The target is immunity protein 27 of a polymorphic toxin system from Flavobacterium, possibly a single domain of it: MKFNIELKSDENLLIGSWKMDGGKVVVDEVCERIEKLKDNYLKKVTVDKSGWEILYQDPKDKRYWLLFYSNSEYHGGSAPTLKMITQTEVTEKFGLLK

The starting binder is a nanobody: QVQLVESGGGLVQAGGSLTLSCVASGRTSSLNAVGWFRQAPGKEREFVAAIMWFGDSTNYADSVKGRFTISRDDAKNTVYLQMNSLKPEETAVYYCAASRYPFGPDHEDLVNYWGQGTQVTVSS

Predicted complex (target, then binder):
């Protein structure tokens, strides 16, 4: 049975955002989907030294996905973005993978 | 489904030092950041420090920079807060906090899990 939270072959970018609900910051539906994907589907490959950029691989089609948080100048970063990246970009950011 | 257990609070004289510990258990692979907030009597809870769960990046409240150090022991799933040069106004309950998202002073609402808190009392 296939998971209903897999990535489609034509998807290349998921942009999460914060929402306000009753004066509180909450995450949007894309944030929740990104969390489900990284927890239950994607395979973690490596993380940069800081922890702000995390490389995943889709186990089915082998595409690489970068999880990052656009920097917030006021502490803690922004909402998550999951972006498909090329092998060249992987090498540029993380070097040769082992 | 992450549990956080603090320890290391107590009574210390002004100028002294104390180390707090926070042990995380459960689905800790889902975490992004772990850190500390504190709440003094009659005040709102405030951010103290945070560290990325899978990296070296740290963030500190301005009031504690240079005196407090946050660190992590991956083998023990434990985050430490080393507090040096303590001041009486730092008397508070210190809470371990964890999130699936980065957090800091402006984003307490992003915290997903809280510990029960540990009392730190700094005598003058």
């Amino acid at each position: 049975m296939k998971f209903n939270i897999e990535l489609k072959s034509d998807e290349n970018l998921l942009i999460g955002s914060w929402k306000m609900d009753g004066g509180k910051v909450v995450v949007d539906e894309v944030c929740e989907r990104i969390e489900k994907l990284k927890d239950n589907y994607l395979k973690k490959v490596t993380v940069d030294k800081s922890g702000w950029e995390i490389l995943y691989q889709d186990p089915k089609d082998k595409r690489y996905w970068l999880l990052f948080y656009s920097n917030s100048e006021y502490h803690g970063g922004s909402a998550p973005t999951l972006k498909m990246i090329t092998q060249t970009e992987v090498t540029e950011k993380f070097g040769l993978l082992k | 489904q992450v549990q956080l257990v603090e320890s290391g609070g107590g009574l210390v004289q002004a100028g002294g030092s104390l180390t707090l510990s926070c042990v995380a258990s459960g689905r800790t692979s889902s975490l992004n950041a772990v850190g500390w907030f504190r709440q003094a009597p009659g005040k709102e809870r405030e951010f103290v420090a945070a560290i990325m769960w899978f990296g070296d990046s740290t963030n500190y409240a301005d009031s504690v920079k240079g005196r407090f150090t946050i660190s992590r022991d991956d083998a023990k799933n434990t985050v430490y807060l080393q507090m040096n040069s303590l001041k009486p106004e730092e008397t508070a309950v210190y809470y371990c906090a964890a999130s699936r998202y980065p957090f800091g002073p402006d984003h307490e609402d992003l915290v997903n899990y809280w510990g029960q808190g540990t009392q730190v009392t700094v005598s003058s």

The site spans a helical stretch of the target around Glu35 and Lys38, strands carrying Trp18 and Val25, and loops that include Lys49 to Trp52, Tyr69 and His75. All three of the nanobody's CDR loops reach it. Residues are numbered sequentially along each chain, not by an antibody scheme. Every structure and binding outcome here is computed, and none is measured.

The first trial puts leucine in place of Tyr101 and methionine in place of Gly104, both in CDR3. Tyr101 rests against target Trp18, Val27, Cys31, Glu35 and Pro80, while Gly104 grazes target Gly76. Given these mutations, the model expects greatly diminished binding. No reliable pose emerges. Leucine may be too small to replace the ring, or methionine may crowd the target's loop.

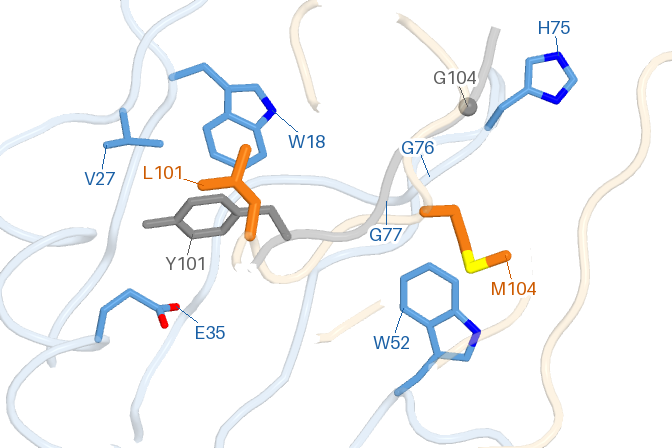
Leucine at 101 and methionine at 104, laid onto the earlier pose near target Trp18, Glu35 and Gly76, with old side chains gray, new ones orange and target residues blue. Throughout, dashed lines are the polar contacts of just the one model drawn; the discussion ignores those that don't recur across predictions.

Next come serine in place of Gly55, which brushes target Lys49, Ser50 and Gly51 from CDR2, and tryptophan in place of Leu110, which sits on target Trp18 and Val25. In this variant, predicted recognition of the target is far poorer. The model cannot place the binder with confidence, perhaps because tryptophan overfills a space suited to leucine.

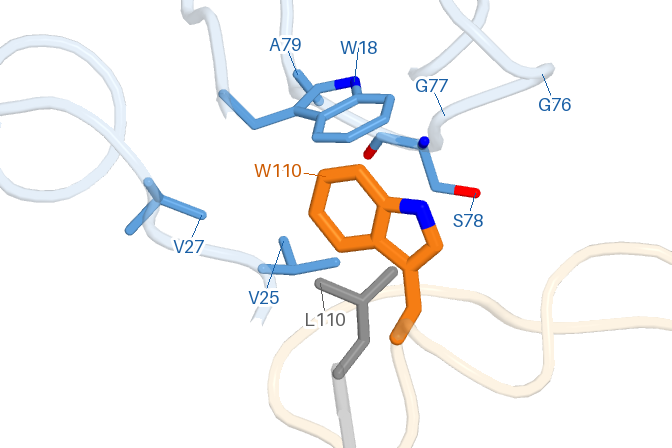
Tryptophan in place of Leu110, near target Trp18, Val25 and Val27.

Serine in place of Gly55 is then paired with leucine in place of Arg100, which lies against target Glu35. If you make both mutations, predicted binding falls steeply, leaving no dependable pose. Leucine removes a positive charge beside an acid, though the serine, shared with the previous trial, could also be responsible.

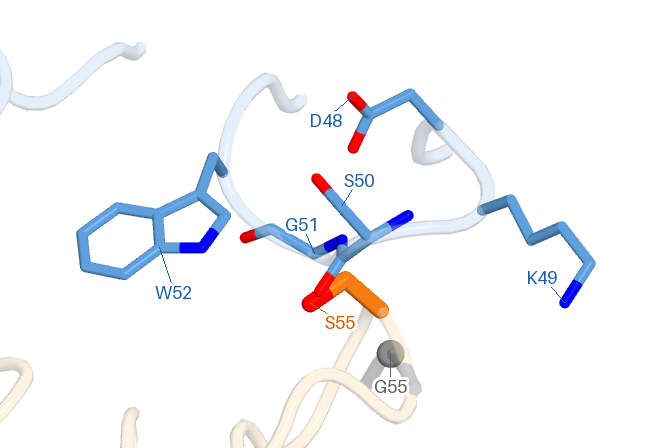
Serine in place of Gly55, laid onto the earlier pose beside target Asp48 to Trp52.

The fourth trial has threonine in place of Asp106, which skims target His75, and proline in place of Asp109, which contacts target Lys24 and Val25 and hydrogen-bonds to the Val25 backbone. Relative to the running best, still the starting design, modelled binding deteriorates. Thr106 makes no steady contact, Pro109 keeps only the Val25 packing, and the binder's Leu110 slips off Val25. The lost hydrogen bond is a likely cost, since proline has neither an amide hydrogen nor a polar side chain.

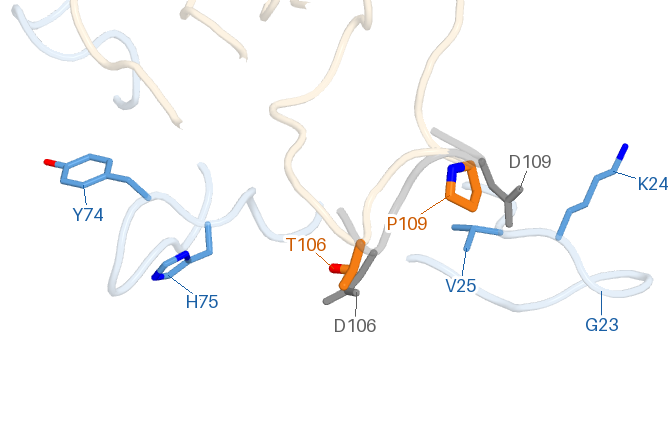
Proline at 109 and threonine at 106, near target Lys24, Val25 and His75.

Now take serine in place of both Phe54 and Gly104. Phe54 only glances off target Lys44, Val47, Asp48 and Gly51, and Gly104 off target Gly76. Assuming the binder acquires both serines, the complex is predicted to be more stable, and this becomes the running best. Ser54 hydrogen-bonds to target Lys44 and packs against Val47, Ser104 grazes target His75, and the binder's His107 settles onto target Val25. A small hydroxyl plausibly suits the lysine better than a loosely held ring, though either mutation may contribute.

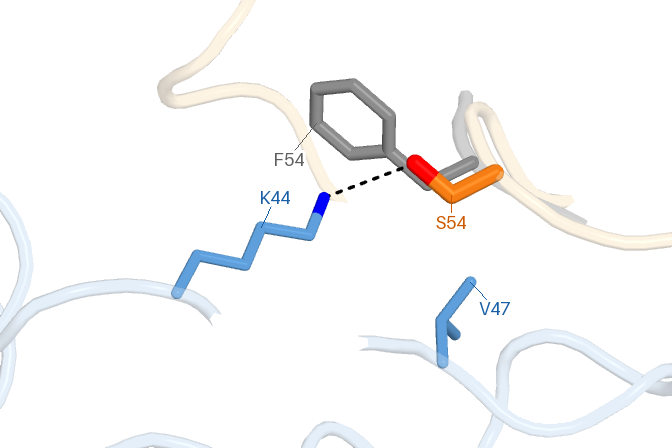
Serine in place of Phe54, with target Lys44 and Val47.

The sixth trial tries leucine in place of Gly55, beside the target's Lys49 loop, and asparagine in place of His107, on target Val25. Given this pair, the model expects much weaker binding and finds no convincing pose. The CDR2 turn may need the backbone freedom of glycine, and asparagine offers valine less surface than a ring does.

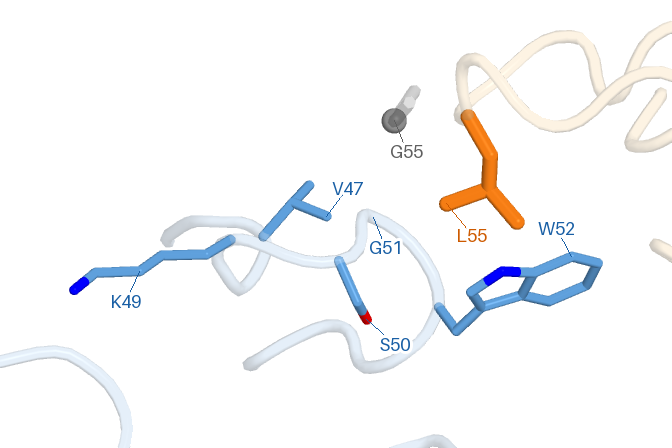
Leucine in place of Gly55, near target Val47, Lys49 and Ser50.

The seventh combines tyrosine in place of Ser30, glutamine in place of Gly55, arginine in place of His107 and valine in place of Asp109. Ser30 makes a backbone hydrogen bond with target Lys38, Gly55 borders the target's Lys49 loop, and the other two meet target Val25. In this variant, computed recognition is much poorer. With all three CDRs altered and no trustworthy pose, the cause cannot be singled out.

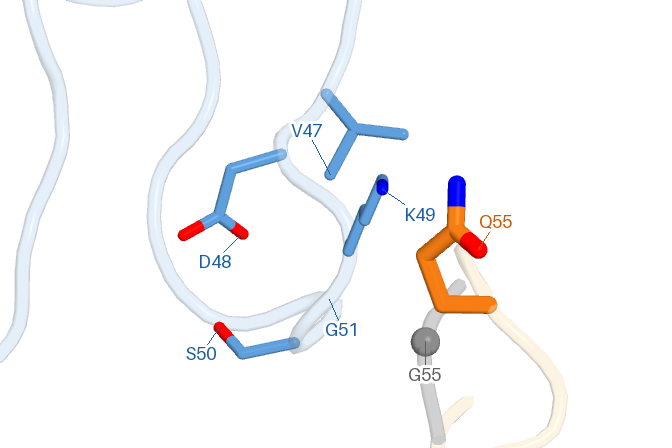
Glutamine in place of Gly55, near target Val47 to Gly51.

The eighth brings phenylalanine in place of Ser29, threonine in place of Ser30, glutamine in place of Asn32 and isoleucine in place of Glu108. Ser30 bonds to target Lys38, Asn32 packs and hydrogen-bonds against target Tyr69, and the other two have no steady partner. If you make these mutations, predicted binding goes up, giving a new running best. Phe29 and Thr30 both lean on target Asp39, the Lys38 and Tyr69 contacts survive, and Ile108 stays clear. The binder's Tyr101 also gains a hydrogen bond to target Glu35. Broader CDR1 coverage may explain the gain, but no mutation is tested alone.

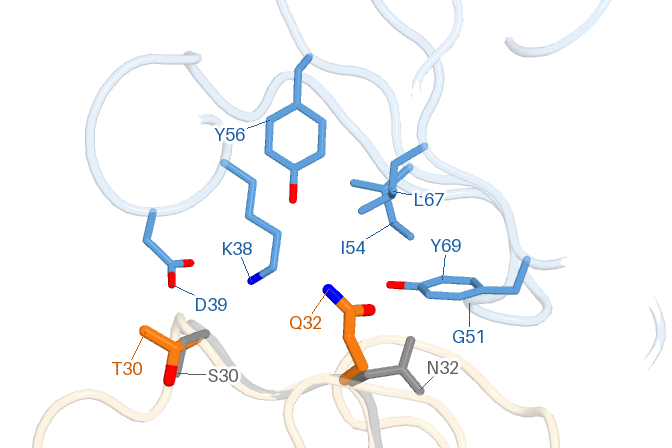
Glutamine at 32 and threonine at 30, with target Lys38, Asp39 and Tyr69.

Then come isoleucine in place of Leu31 and serine in place of Ala33, CDR1 residues without steady target contacts. Relative to the running best, predicted binding is about unchanged, so neither is kept. Both new side chains stay off the target, which fits the result, although the binder's His107 picks up target His75.

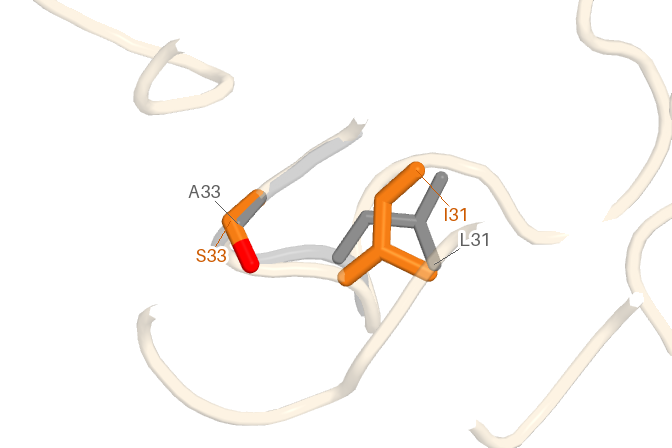
Isoleucine at 31 and serine at 33, with no target residue close enough to draw.

The tenth trial uses serine in place of Thr30, methionine in place of Val34, serine in place of His107 and glutamate in place of Asp109. Thr30 meets target Lys38 and Asp39, Val34 has no steady contact, His107 now lies on target Trp18 and Val25, and Asp109 holds target Lys24 and Val25. Assuming these mutations, the modelled complex is far less stable, and its pose is uncertain. Glutamate keeps the charge but may overreach the backbone hydrogen bond, while Ser107 gives up a ring.

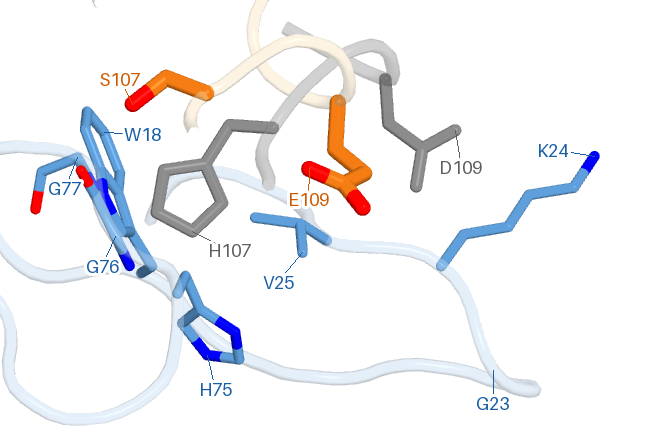
Serine at 107 and glutamate at 109, near target Trp18, Lys24 and Val25.

The eleventh sets arginine in place of Phe29, tyrosine in place of Thr30, glutamate in place of Met52 and threonine in place of Gly55. The first two old residues touch target Asp39, Met52 packs against target Gly51 and Trp52, and Gly55 skirts the same loop. Given these mutations, the model expects sharply diminished binding and settles on no pose. A charge against the target's tryptophan is one suspect, and the loss of glycine another.

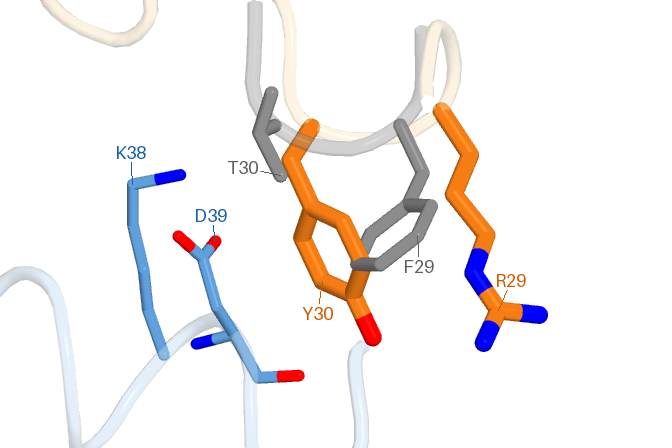
Tyrosine at 30 and arginine at 29, laid onto the earlier pose by target Lys38 and Asp39.

Isoleucine in place of Leu31, away from the target, now accompanies tyrosine in place of His107, which rests on target Trp18 and Val25. In this variant, predicted recognition is essentially intact, and the running best stands. Ile31 stays clear, and Tyr107 touches only Val25. One ring seems able to stand in for another here.

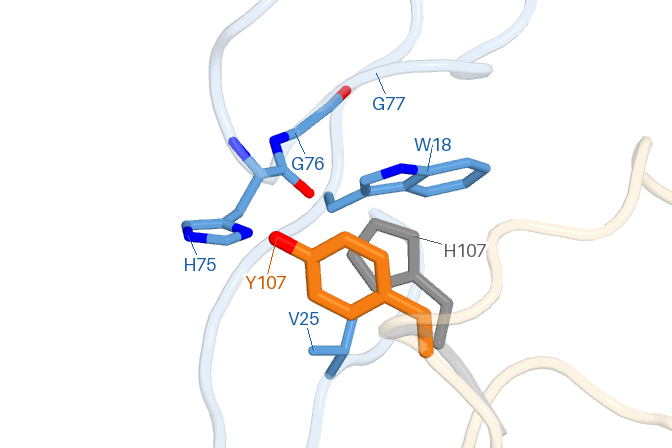
Tyrosine in place of His107, near target Trp18, Val25 and His75.

The thirteenth trial has tyrosine in place of Arg27, aspartate in place of Ser57, phenylalanine in place of Tyr101 and isoleucine in place of Leu110. Arg27 grazes target Asp39 and Asn40, and Ser57 hydrogen-bonds to target Ser50 and Trp52. Tyr101 and Leu110 flank target Trp18, with Tyr101 also bonded to Glu35. If you make all four, computed binding drops heavily and no credible pose remains. Phenylalanine lacks the hydroxyl to offer Glu35, and aspartate may fit poorly against Trp52, but the effects cannot be separated.

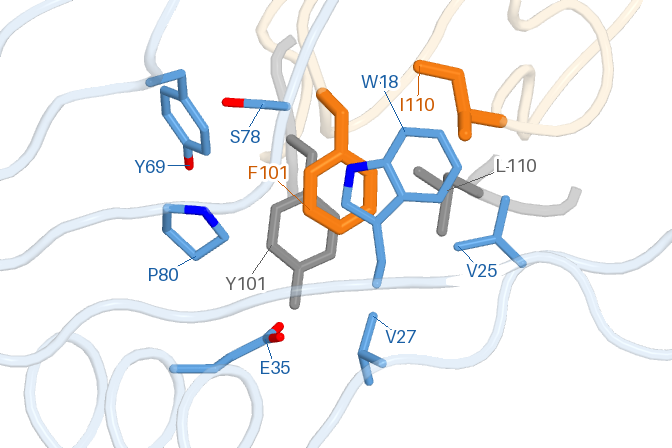
Phenylalanine at 101 and isoleucine at 110, near target Trp18, Val25 and Glu35.

Next are tyrosine in place of Ser54, partner of target Lys44 and Val47, and arginine in place of Leu110, on target Trp18 and Val25. Relative to the running best, predicted binding deteriorates severely. Tyr54 touches both partners but loses the hydrogen bond, and Arg110 keeps only Trp18. The binder's Met52, Ser57 and Asp109 lose their packing on target Gly51, Trp52 and Lys24, respectively. Bulk at 54 and charge on a hydrophobic patch may together loosen the interface.

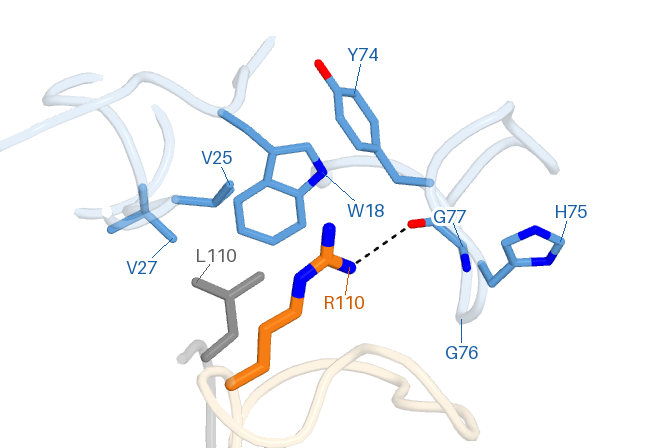
Arginine in place of Leu110, near target Trp18, Val25 and Val27.

The fifteenth trial places glycine at Asp56 and threonine at Arg100. Asp56 forms a salt bridge with target Lys49 and backbone hydrogen bonds with Lys49 and Ser50, while Arg100 lies against target Glu35. Assuming both mutations, the complex is expected to be much less stable. The model gives no firm pose, plausibly because complementary charges vanish from separate parts of the site.

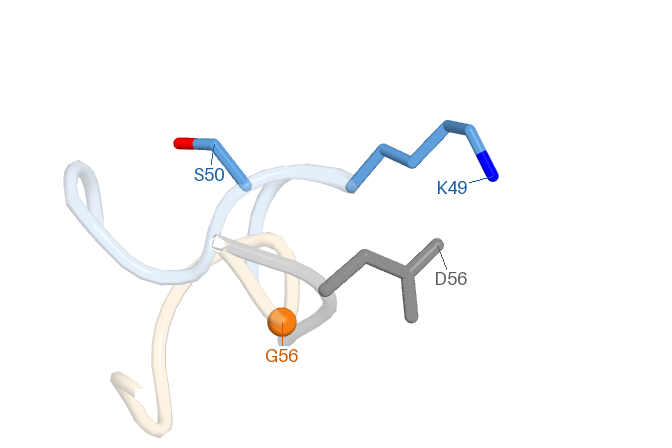
Glycine in place of Asp56, laid onto the earlier pose beside target Lys49 and Ser50.

The sixteenth joins serine in place of Ala33, which has no steady contact, with tyrosine in place of His107, on target Trp18 and Val25. Given this pair, the model expects improved binding, and both are kept. Neither new residue touches the target steadily. The binder's Phe103 gains target Trp52 and its Asp106 gains Val25, while its Gln32 and Leu110 stop packing on Tyr69 and Val25, respectively. Each mutation was neutral alongside Ile31, and the contacts do not clearly explain the gain, though CDR3 may be resettling.

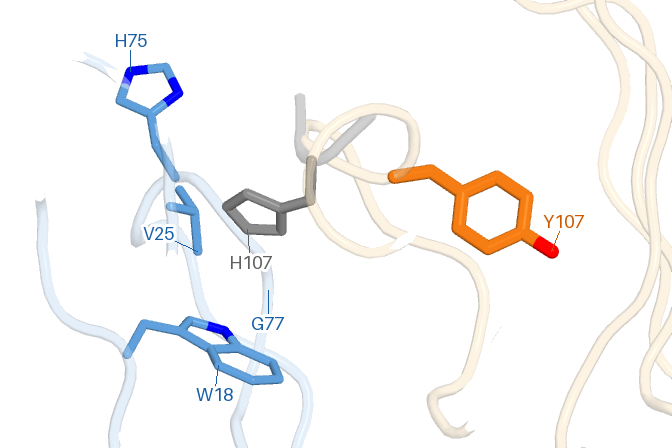
Tyrosine in place of His107, near target Trp18, Val25, His75 and Gly77.

That design is the overall best, predicted to bind far better than the start and with a confidently modelled interface. It carries Phe29, Thr30, Gln32, Ser33, Ser54, Ser104, Tyr107 and Ile108: QVQLVESGGGLVQAGGSLTLSCVASGRTFTLQSVGWFRQAPGKEREFVAAIMWSGDSTNYADSVKGRFTISRDDAKNTVYLQMNSLKPEETAVYYCAASRYPFSPDYIDLVNYWGQGTQVTVSS

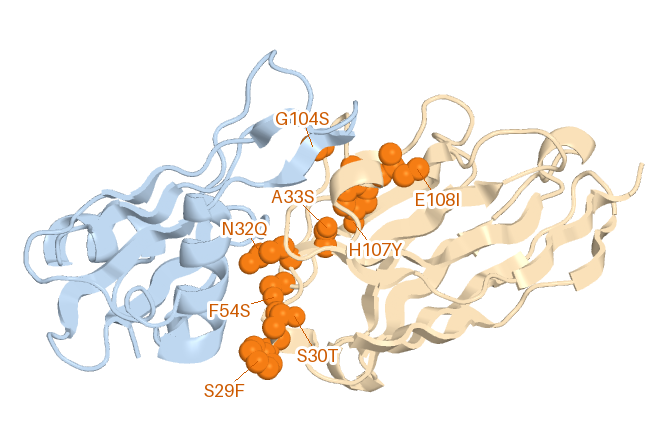
The final complex, with the target pale blue, the binder pale orange and side chains that differ from the start as orange spheres.

For this target, the predictions favor a CDR3 that covers nonpolar surface and answers nearby polar groups. That means tyrosine at 101 against target Trp18, Val27 and Pro80, hydrogen-bonded to Glu35, and arginine at 100 for a salt bridge with the same glutamate. Pro102 and Phe103 cover target Trp52, Leu110 covers Trp18, and aspartates at 106 and 109 meet Val25, the latter bonding to its backbone.

In CDR2, they favor methionine at 52 against target Trp52, a small hydroxyl at 54 for target Lys44, and Asp56 and Ser57 pairing with the backbone of the target's Lys49 loop, with Asp56 also answering the lysine's charge. In CDR1, they favor Phe29 and Thr30 against target Asp39, with the backbone bond to Lys38 preserved.

They disfavor replacing Gly55, Asp109 or Leu110, removing the charges at 56 and 100, and giving up the tyrosine at 101 or a ring at 107. Because every trial changes several residues, these preferences are inferences from combinations, best supported at Gly55, where every replacement tried accompanies a large predicted loss.